Target, a class II aldolase/adducin family protein: MADRAFDAADRAALTAGARAVAQHGLVVGSAGNLSVRRGERVLITPRGALCEAVDPDACVEIALADGAHDGHGRPSSESPLHRAIYAASGAGAIVHTHSHYATVLSTLVDELPPIHYAIHALGGTLRVARYETFGTDALAEAVTEAMEGRRGALMANHGAVVAGHDIEHAVHLAVTLEWLAGVYYDAIVAGTPAILDETDIEAVRERVGAR

Starting minibinder: MSFAEYLRRLAASLGSEAASRLYDRVTEAVSAAAKRVAPRVAAGEYSREEAARRAREIAFARLSEEDRERGRELLEFLFAREFLYYLEYLIEQL

Backbone model:
Amino acid sequence: MADRAFDAADRAALTAGARAVAQHGLVVGSAGNLSVRRGERVLITPRGALCEAVDPDACVEIALADGAHDGHGRPSSESPLHRAIYAASGAGAIVHTHSHYATVLSTLVDELPPIHYAIHALGGTLRVARYETFGTDALAEAVTEAMEGRRGALMANHGAVVAGHDIEHAVHLAVTLEWLAGVYYDAIVAGTPAILDETDIEAVRERVGAR
Amino acid sequence: MSFAEYLRRLAASLGSEAASRLYDRVTEAVSAAAKRVAPRVAAGEYSREEAARRAREIAFARLSEEDRERGRELLEFLFAREFLYYLEYLIEQL
Repeated sequence: MADRAFDAADRAALTAGARAVAQHGLVVGSAGNLSVRRGERVLITPRGALCEAVDPDACVEIALADGAHDGHGRPSSESPLHRAIYAASGAGAIVHTHSHYATVLSTLVDELPPIHYAIHALGGTLRVARYETFGTDALAEAVTEAMEGRRGALMANHGAVVAGHDIEHAVHLAVTLEWLAGVYYDAIVAGTPAILDETDIEAVRERVGAR
Repeated sequence: MSFAEYLRRLAASLGSEAASRLYDRVTEAVSAAAKRVAPRVAAGEYSREEAARRAREIAFARLSEEDRERGRELLEFLFAREFLYYLEYLIEQL
């Protein structure tokens, strides 16, 4: 076989990201999965693994194009979703969560609007991808459509997904998305929140680094 | 063209393995450039626009002559679609 795409450090970083996701409460049981990309290869967390305890050696290297792997191990059942996002973007890492507030909003609203200026990190208003059965190409298509021009999306009756440059960035985006979802949920329960517009968010992007 | 179409074209032109390695080298160059300019932006030395321009120069300089030619479109795609979000993240961590 040619060179392996991922080394021990890559596996350690992915599993450290998985532990961070669990520590932030973004997954339930064995729900949730993470991956990183190198070229046309993807390293993804194994099917059925608990994020807080994923073994680096149990993570599965799959081909981006068709999901093929050497047959040792079982990649997450959401590998089609991860591969589709990578095929549609320049992302280097993906985090898929079943975080509480993102999931709540995914059943209630069509979008997560700019409730707070921090949404600039995700590209602005996040869309809710239509419901599709997990592990299917239909779900992958719905999510990639919802993620156009964005670093994340909510997934109807399911959870959320984010795409970062590397695993640390993707974990940061997942935490940010969940916090924004919680702020938005509480705000609409309490009343009619003031929502920022595109001009407000663009101004934030222009001020990055001046904070 | 969509990024998916671009990637398929790159693989068809170079072969899957070569396209994959080029992708790695270009994305690593962009990553390194972002890490170099982020402290400058945080310190007020670079504007957002200046950081992007400087990072392009840094990433380009890190690539071999062959990779510069083969990876030009990929480099531009990453700077157009991905770079700012990563830069903003890096600045936030400082």

All structures and binding outcomes here are computed predictions, and none has been measured.

## Candidate 1: position 85

The binder mutation Tyr85→Phe removes the hydroxyl from a helix 4 ring that rests against target Ala121, Gly123 and Arg151. The candidate is predicted to bind worse than the starting design and is dropped. Phe85 keeps those neighbours and adds target Arg205. Elsewhere, binder Ala4 loses its backbone hydrogen bond with target Ala87, and binder Arg21 its salt bridge with target Asp3, which may contribute to the decline.

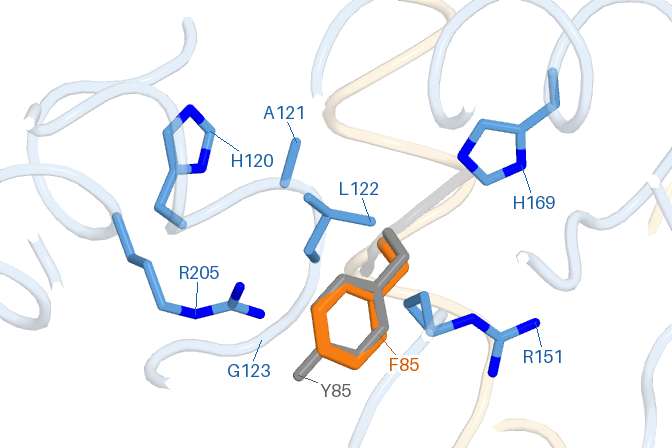
Tyr85→Phe, with the old side chain gray, the new one orange, and target residues including Ala121, Gly123 and Arg151 blue. These views use one predicted model apiece and draw its polar contacts as dashes; the text follows the consensus of the predictions, so the two can differ.

## Candidate 2: positions 48, 77 and 85

Tyr85→Phe returns with Arg48→Leu and Phe77→Met. In the starting design, Arg48 on helix 3 lies against target Arg205, and Phe77 on helix 4 grazes target Gly90. This combination is predicted to bind better and becomes the best design so far.

Leu48 and Phe85 keep their predecessors' partners, Met77 makes no lasting contact, and binder Arg21 again loses its salt bridge. Since Tyr85→Phe alone was unfavorable, the gain probably involves at least one of the other mutations. Removing a positive charge beside target Arg205 is a plausible cause, though it is not tested separately.

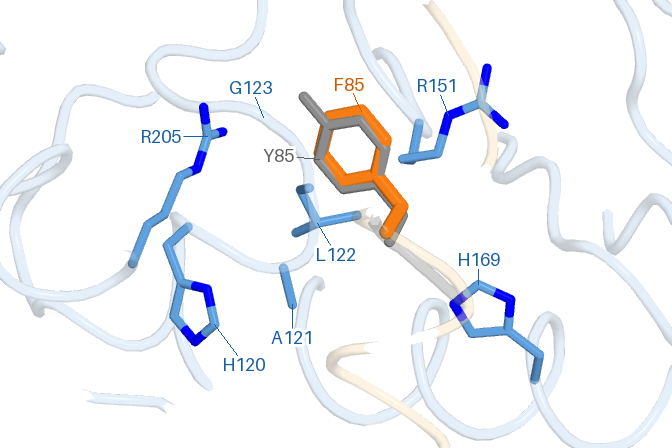
Tyr85→Phe among target Ala121, Gly123, Arg151 and Arg205.

## Candidate 3: positions 89 and 92

Tyr89→Trp and Glu92→Tyr enlarge side chains near the end of helix 4. Tyr89 contacts target His169 and His172, and Glu92 hydrogen-bonds to the latter. The pair is predicted to bind worse and is discarded. Trp89 additionally reaches target Glu168, while Tyr92 touches His172 without the hydrogen bond. Among other losses, binder Tyr86 no longer bonds to target Asp166, suggesting that the added bulk disturbs the fit.

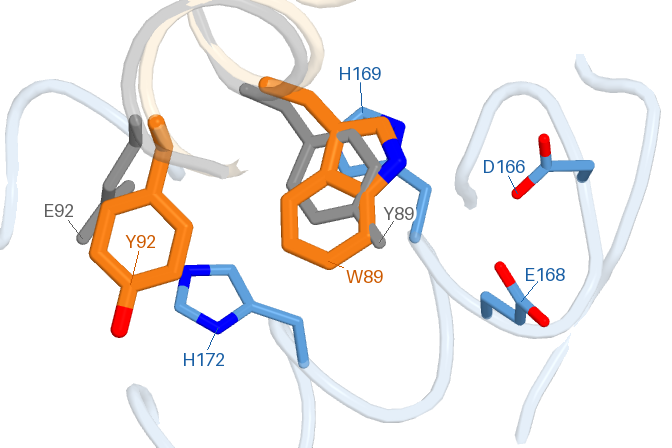
Tyr89→Trp and Glu92→Tyr with target Asp166, Glu168, His169 and His172.

## Candidate 4: position 31

Ser31→Thr adds a methyl group to a helix 2 residue that touches and hydrogen-bonds to target His165. With this mutation the design is predicted to bind better, so it is carried forward. Thr31 preserves the hydrogen bond through its own hydroxyl. It gains no partner, and the contacts do not explain the improvement.

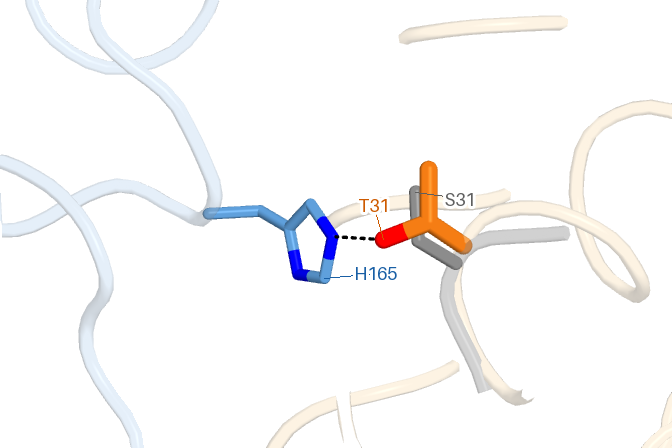
Ser31→Thr beside target His165.

## Candidate 5: positions 42 and 92

Ala42→Val alters a helix 2 residue that brushes target Arg211, and Glu92→Leu replaces the acid bonded to target His172. The candidate is predicted to bind about as well as the best design so far, and neither mutation is kept. Both new side chains only skim Arg211. The hydrogen bond from binder Glu92 appears dispensable, unless the valine offsets its loss.

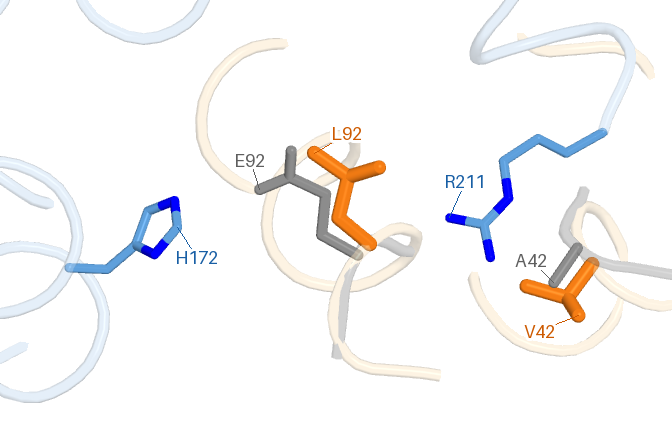
Glu92→Leu and Ala42→Val with target His172 and Arg211.

## Candidate 6: position 82

Glu82→Ile replaces a helix 4 acid that forms a salt bridge with target Arg151 and lies against target Gly90, hydrogen-bonding to its backbone. The result is predicted to bind much worse and is rejected. The binder can no longer be placed reliably on the target. Isoleucine's side chain can make neither polar interaction, which suggests that the carboxylate anchors the interface.

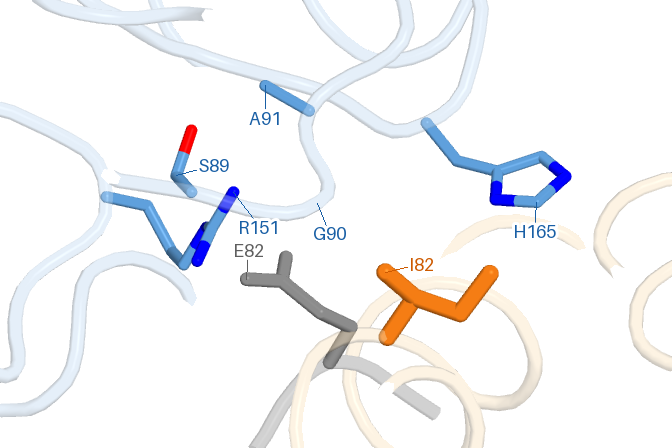
Glu82→Ile laid onto the earlier design's pose, near target Gly90, Ala91 and Arg151.

## Candidate 7: positions 31 and 91

Thr31→His changes the hydrogen-bond partner of target His165, while Ile91→Val shortens a helix 4 residue just within reach of target Val208. Together they yield a design predicted to bind much worse, and both are reverted. His31 bonds to and leans on His165, and Val91 settles against Val208, but binder Phe85 loses target Ala121. The larger histidine may shift the binder, although its effect is not isolated.

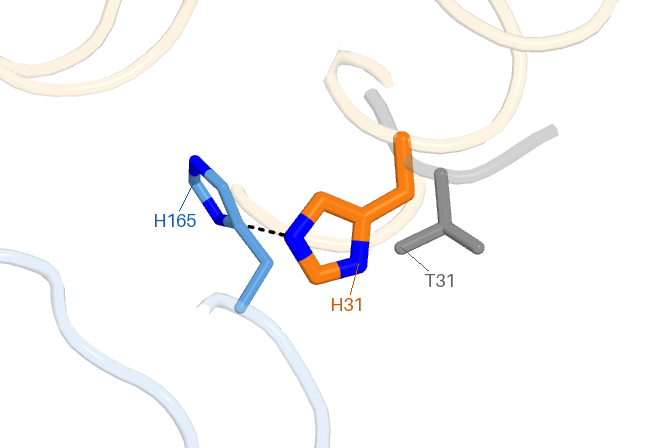
Thr31→His beside target His165.

## Candidate 8: position 23

Tyr23→Ile removes a helix 2 ring that contacts target Arg37 and Gly39 and hydrogen-bonds to the arginine. This candidate is predicted to bind worse, so tyrosine stays. Ile23 retains only Gly39, probably because a short aliphatic side chain offers neither the reach nor the hydroxyl to engage Arg37.

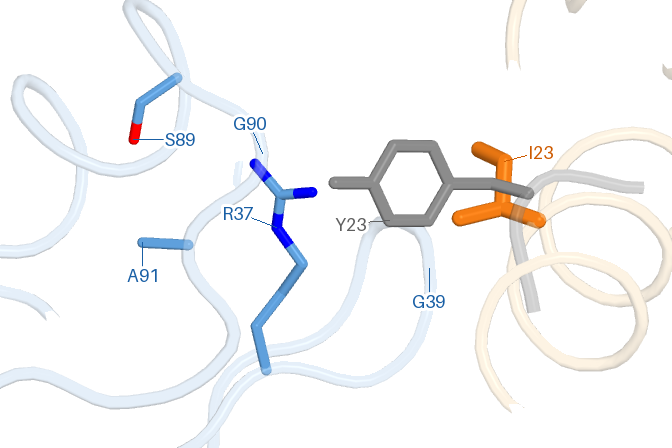
Tyr23→Ile with target Arg37, Gly39 and Gly90.

## Candidate 9: positions 31, 81 and 86

The mutations are Thr31→Gln, Arg81→Tyr and Tyr86→His. Thr31 bonds to target His165, and Arg81 on helix 4 lightly touches target Arg151. Tyr86 sits against target His165 and His169 and hydrogen-bonds to target Asp166. The candidate is predicted to bind much worse and is dropped. No dependable bound arrangement emerges. Changing both partners of His165 may be responsible, but no single mutation can be blamed.

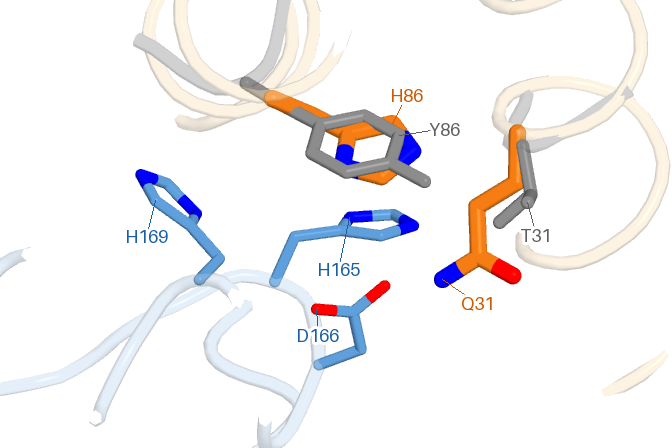
Tyr86→His and Thr31→Gln laid onto the earlier design's pose, with target His165, Asp166 and His169.

## Candidate 10: positions 48 and 92

Leu48→Asn puts a polar amide where leucine now contacts target Val208 and Gly209, and Glu92→Ala truncates the partner of target His172. Predicted to bind much worse, this design is set aside. Asn48 only grazes target Arg205, Glu206 and Val208, and Ala92 skims target Arg211. Binder Phe3 also loses target Ala88. Because candidate 5 tolerated losing Glu92, reduced hydrophobic contact at position 48 is the likelier cause, though alanine may contribute.

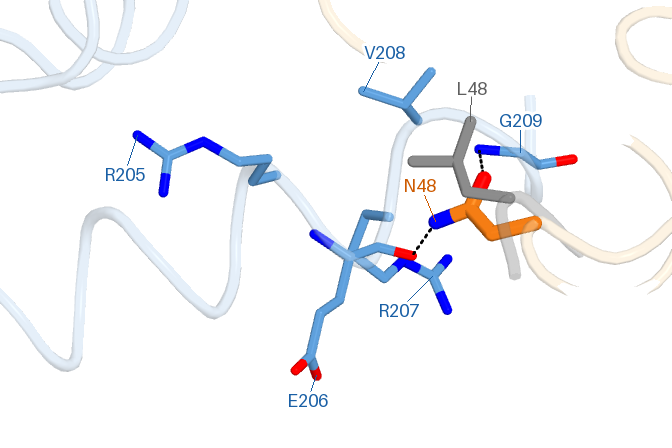
Leu48→Asn alongside target residues Arg205 to Gly209.

## Candidate 11: positions 11 and 91

Ala11→Leu extends a helix 1 residue with no consistent target contact, and Ile91→Val again trims the side chain that brushes target Val208. The pair is predicted to bind better, making this the best design so far. Leu11 reaches target Glu40 and Val91 rests more fully on Val208, although binder Leu48 loses target Gly209. Either added contact could account for the gain. Valine's success here also points toward His31 as the problem in candidate 7.

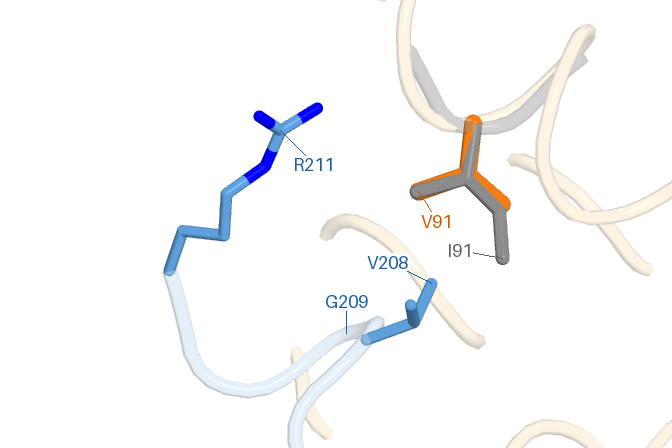
Ile91→Val with target Val208, Gly209 and Arg211.

## Candidate 12: positions 24, 41 and 88

Asp24→Ser, Val41→Arg and Glu88→Lys all make the binder more positive. On helix 2, Asp24 contacts target Arg38 and Val41 grazes target Gly209. On helix 4, Glu88 hydrogen-bonds to target His120 and touches target Val208. The candidate is predicted to bind much worse and is not kept. It docks differently, with Ser24 against target Arg37 and neither Arg41 nor Lys88 steadily engaged. The combined charge shift may suit this arginine-rich surface poorly.

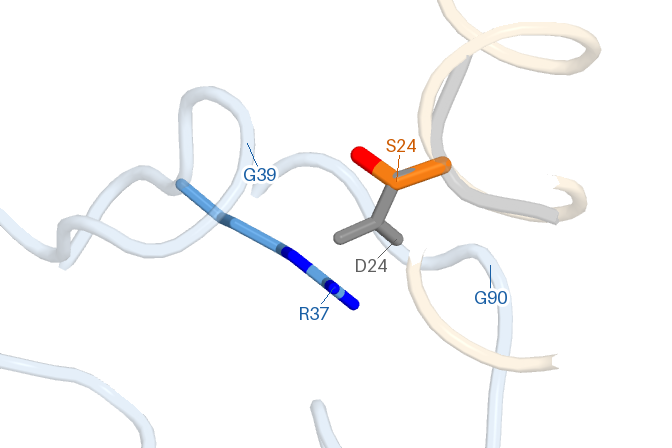
Asp24→Ser with the old binder laid onto the new pose, near target Arg37, Gly39 and Gly90.

## Candidate 13: position 88

Glu88→Arg alone reverses the charge beside target His120 and Val208. Predicted binding is essentially unchanged, and glutamate is retained. Arg88 keeps Val208, gives up the His120 bond and lies against target Arg205 despite their like charges. Binder Arg21 loses its salt bridge. The new packing may balance these costs, and charge reversal at position 88 seems insufficient to explain candidate 12.

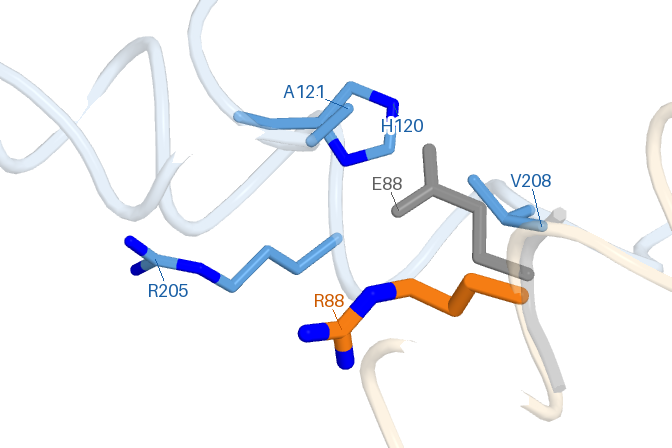
Glu88→Arg among target His120, Ala121, Arg205 and Val208.

## Candidate 14: positions 85 and 86

Phe85→Ser and Tyr86→Lys remove adjacent rings from helix 4. The first contacts target Ala121, Gly123 and Arg151, and the second engages target His165, Asp166 and His169. Without them the design is predicted to bind much worse, so both rings stay. Its position on the target becomes uncertain. A small hydroxyl and a flexible cation probably cannot replace the broad aromatic surfaces, though their separate effects are unknown.

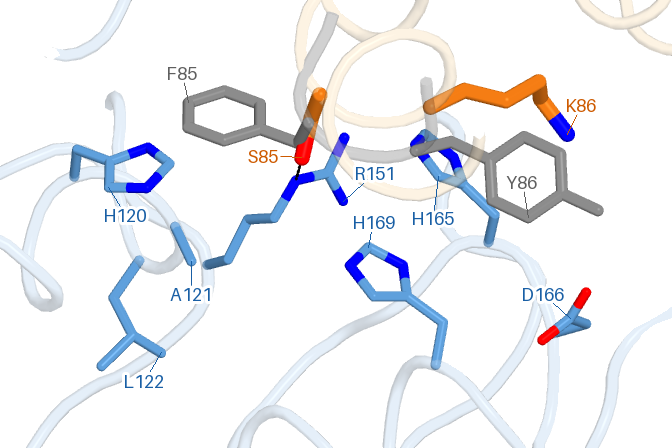
Phe85→Ser and Tyr86→Lys with target Ala121, Arg151, His165, Asp166 and His169.

## Candidate 15: position 20

Ser20→Phe places a large ring on helix 2, where serine nestles against target Gly39 and Glu40 and hydrogen-bonds to the Glu40 backbone. The mutant is predicted to bind much worse and is discarded. Phe20 keeps both neighbours and adds target Leu64, but loses the bond. Binder Ser16, Tyr23 and Asp24 gain polar interactions, while binder Ala4, Leu11 and Arg21 lose contacts. This reshuffling suggests that the ring is too bulky for the original fit against the loop.

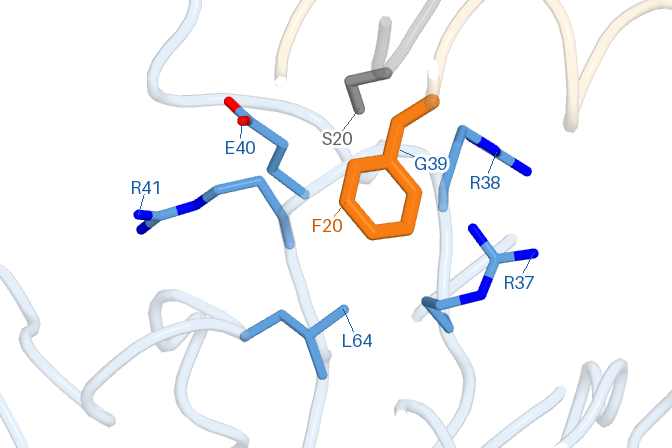
Ser20→Phe beside target Gly39, Glu40 and Leu64.

## Candidate 16: positions 16, 23 and 85

This candidate combines Ser16→Met, Tyr23→Phe and Phe85→Ala. Ser16 on helix 2 skims target Glu40, Tyr23 bonds to target Arg37, and Phe85 covers target Ala121, Gly123 and Arg151. The design is predicted to bind much worse, and none of the mutations is adopted. Met16 contacts Glu40 more fully, Phe23 keeps its packing without the hydrogen bond, and Ala85 retains only Arg151. Both the missing ring at 85 and the missing hydroxyl at 23 could contribute.

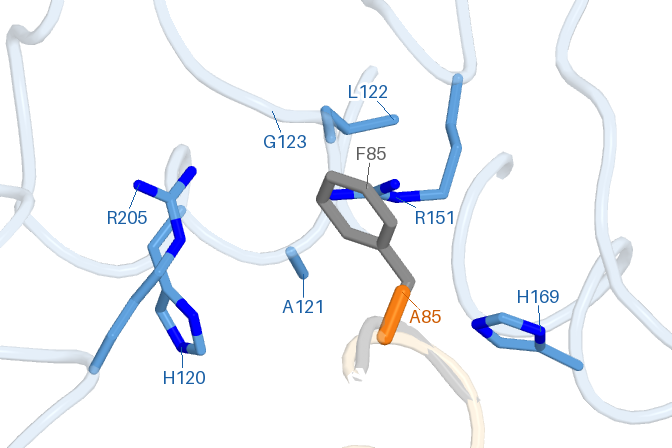
Phe85→Ala among target Ala121, Gly123 and Arg151.

## Candidate 17: positions 21 and 82

Arg21→Lys changes the helix 2 salt-bridge partner of target Asp3. Glu82→Arg reverses the charge that pairs with target Arg151 and now bonds to the backbones of target Gly90 and Ala91. The pair is predicted to bind much worse and is rejected. Lys21 merely brushes target Ala2. Arg82 hydrogen-bonds to target Gly90 and His165 but loses Arg151, and binder Phe3, Tyr23 and Glu28 also lose interactions. Loss of the acid is a likely cause, consistent with candidate 6, though Lys21 may add to it.

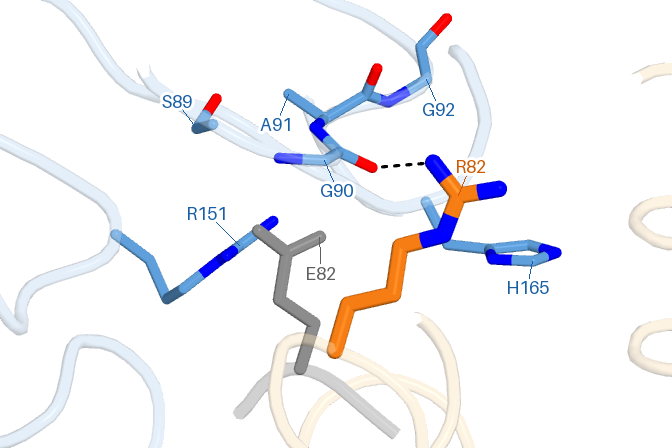
Glu82→Arg with target Gly90, Ala91, Arg151 and His165.

## Candidate 18: positions 3, 82 and 92

Phe3→Leu removes a helix 1 ring lying across target Ala88, Ser89 and Gly90. Glu82→Asp shortens the acid bonded to target Gly90, Ala91 and Arg151, and Glu92→Leu replaces a residue now only grazing target His172 and Arg211. The candidate is predicted to bind worse and is not kept.

Leu3 retains only Ser89, while Leu92 contacts target Val208 and Arg211. Asp82 preserves the salt bridge but not the backbone hydrogen bonds, and binder Ala4 and Arg21 lose their polar contacts. Keeping the charge may explain why the decline is smaller than with isoleucine or arginine at 82, although the accompanying mutations blur the comparison.

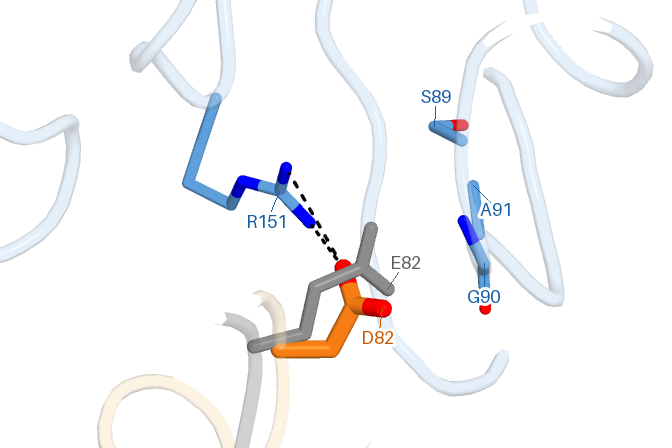
Glu82→Asp with target Ser89, Gly90, Ala91 and Arg151.

## The resulting design

Candidate 11 is the best overall and is predicted to bind much better than the starting design, with a confidently modelled interface. It carries Ala11→Leu, Ser31→Thr, Arg48→Leu, Phe77→Met, Tyr85→Phe and Ile91→Val.

Final sequence: MSFAEYLRRLLASLGSEAASRLYDRVTEAVTAAAKRVAPRVAAGEYSLEEAARRAREIAFARLSEEDRERGRELLEMLFAREFLFYLEYLVEQL

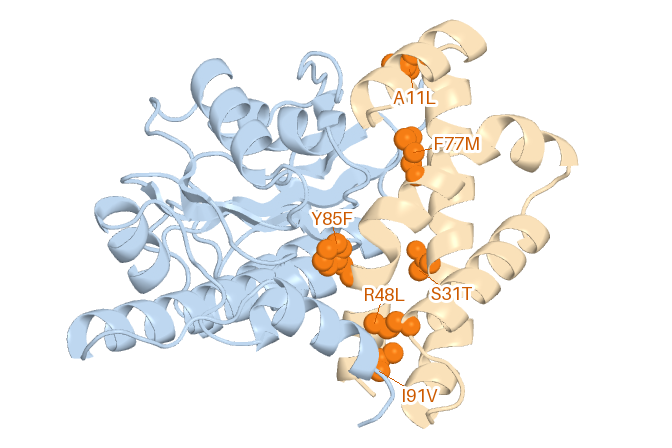
The whole final complex, with the target pale blue, the binder pale orange and side chains that differ from the start as orange spheres.

## What the target wants from a binder

The predictions favor an interface carried by binder helices 4 and 2. On helix 4, position 82 calls for glutamate, which both pairs with target Arg151 and reaches the backbone of target Gly90 and Ala91. Aromatic rings are favored at binder positions 85 and 86, with phenylalanine over target Ala121 and Gly123, and tyrosine against target His165, Asp166 and His169.

On helix 2, the favored side chains bear hydroxyls: a small serine at 20 for the target Glu40 backbone, tyrosine at 23 for target Arg37, and threonine at 31 for target His165. Around this core, the predictions support hydrophobic binder residues Phe3, Leu11, Leu48 and Val91, though that evidence comes only from combined mutations. Binder positions 88 and 92 appear more tolerant.

The predictions argue against removing the acid at 82, stripping the rings from 23, 85 and 86, or putting a bulky ring at 20. More tentatively, they disfavor larger residues at 31, enlarging 89 and 92 together, a polar residue at 48, and making the binder substantially more positive against this arginine-rich site.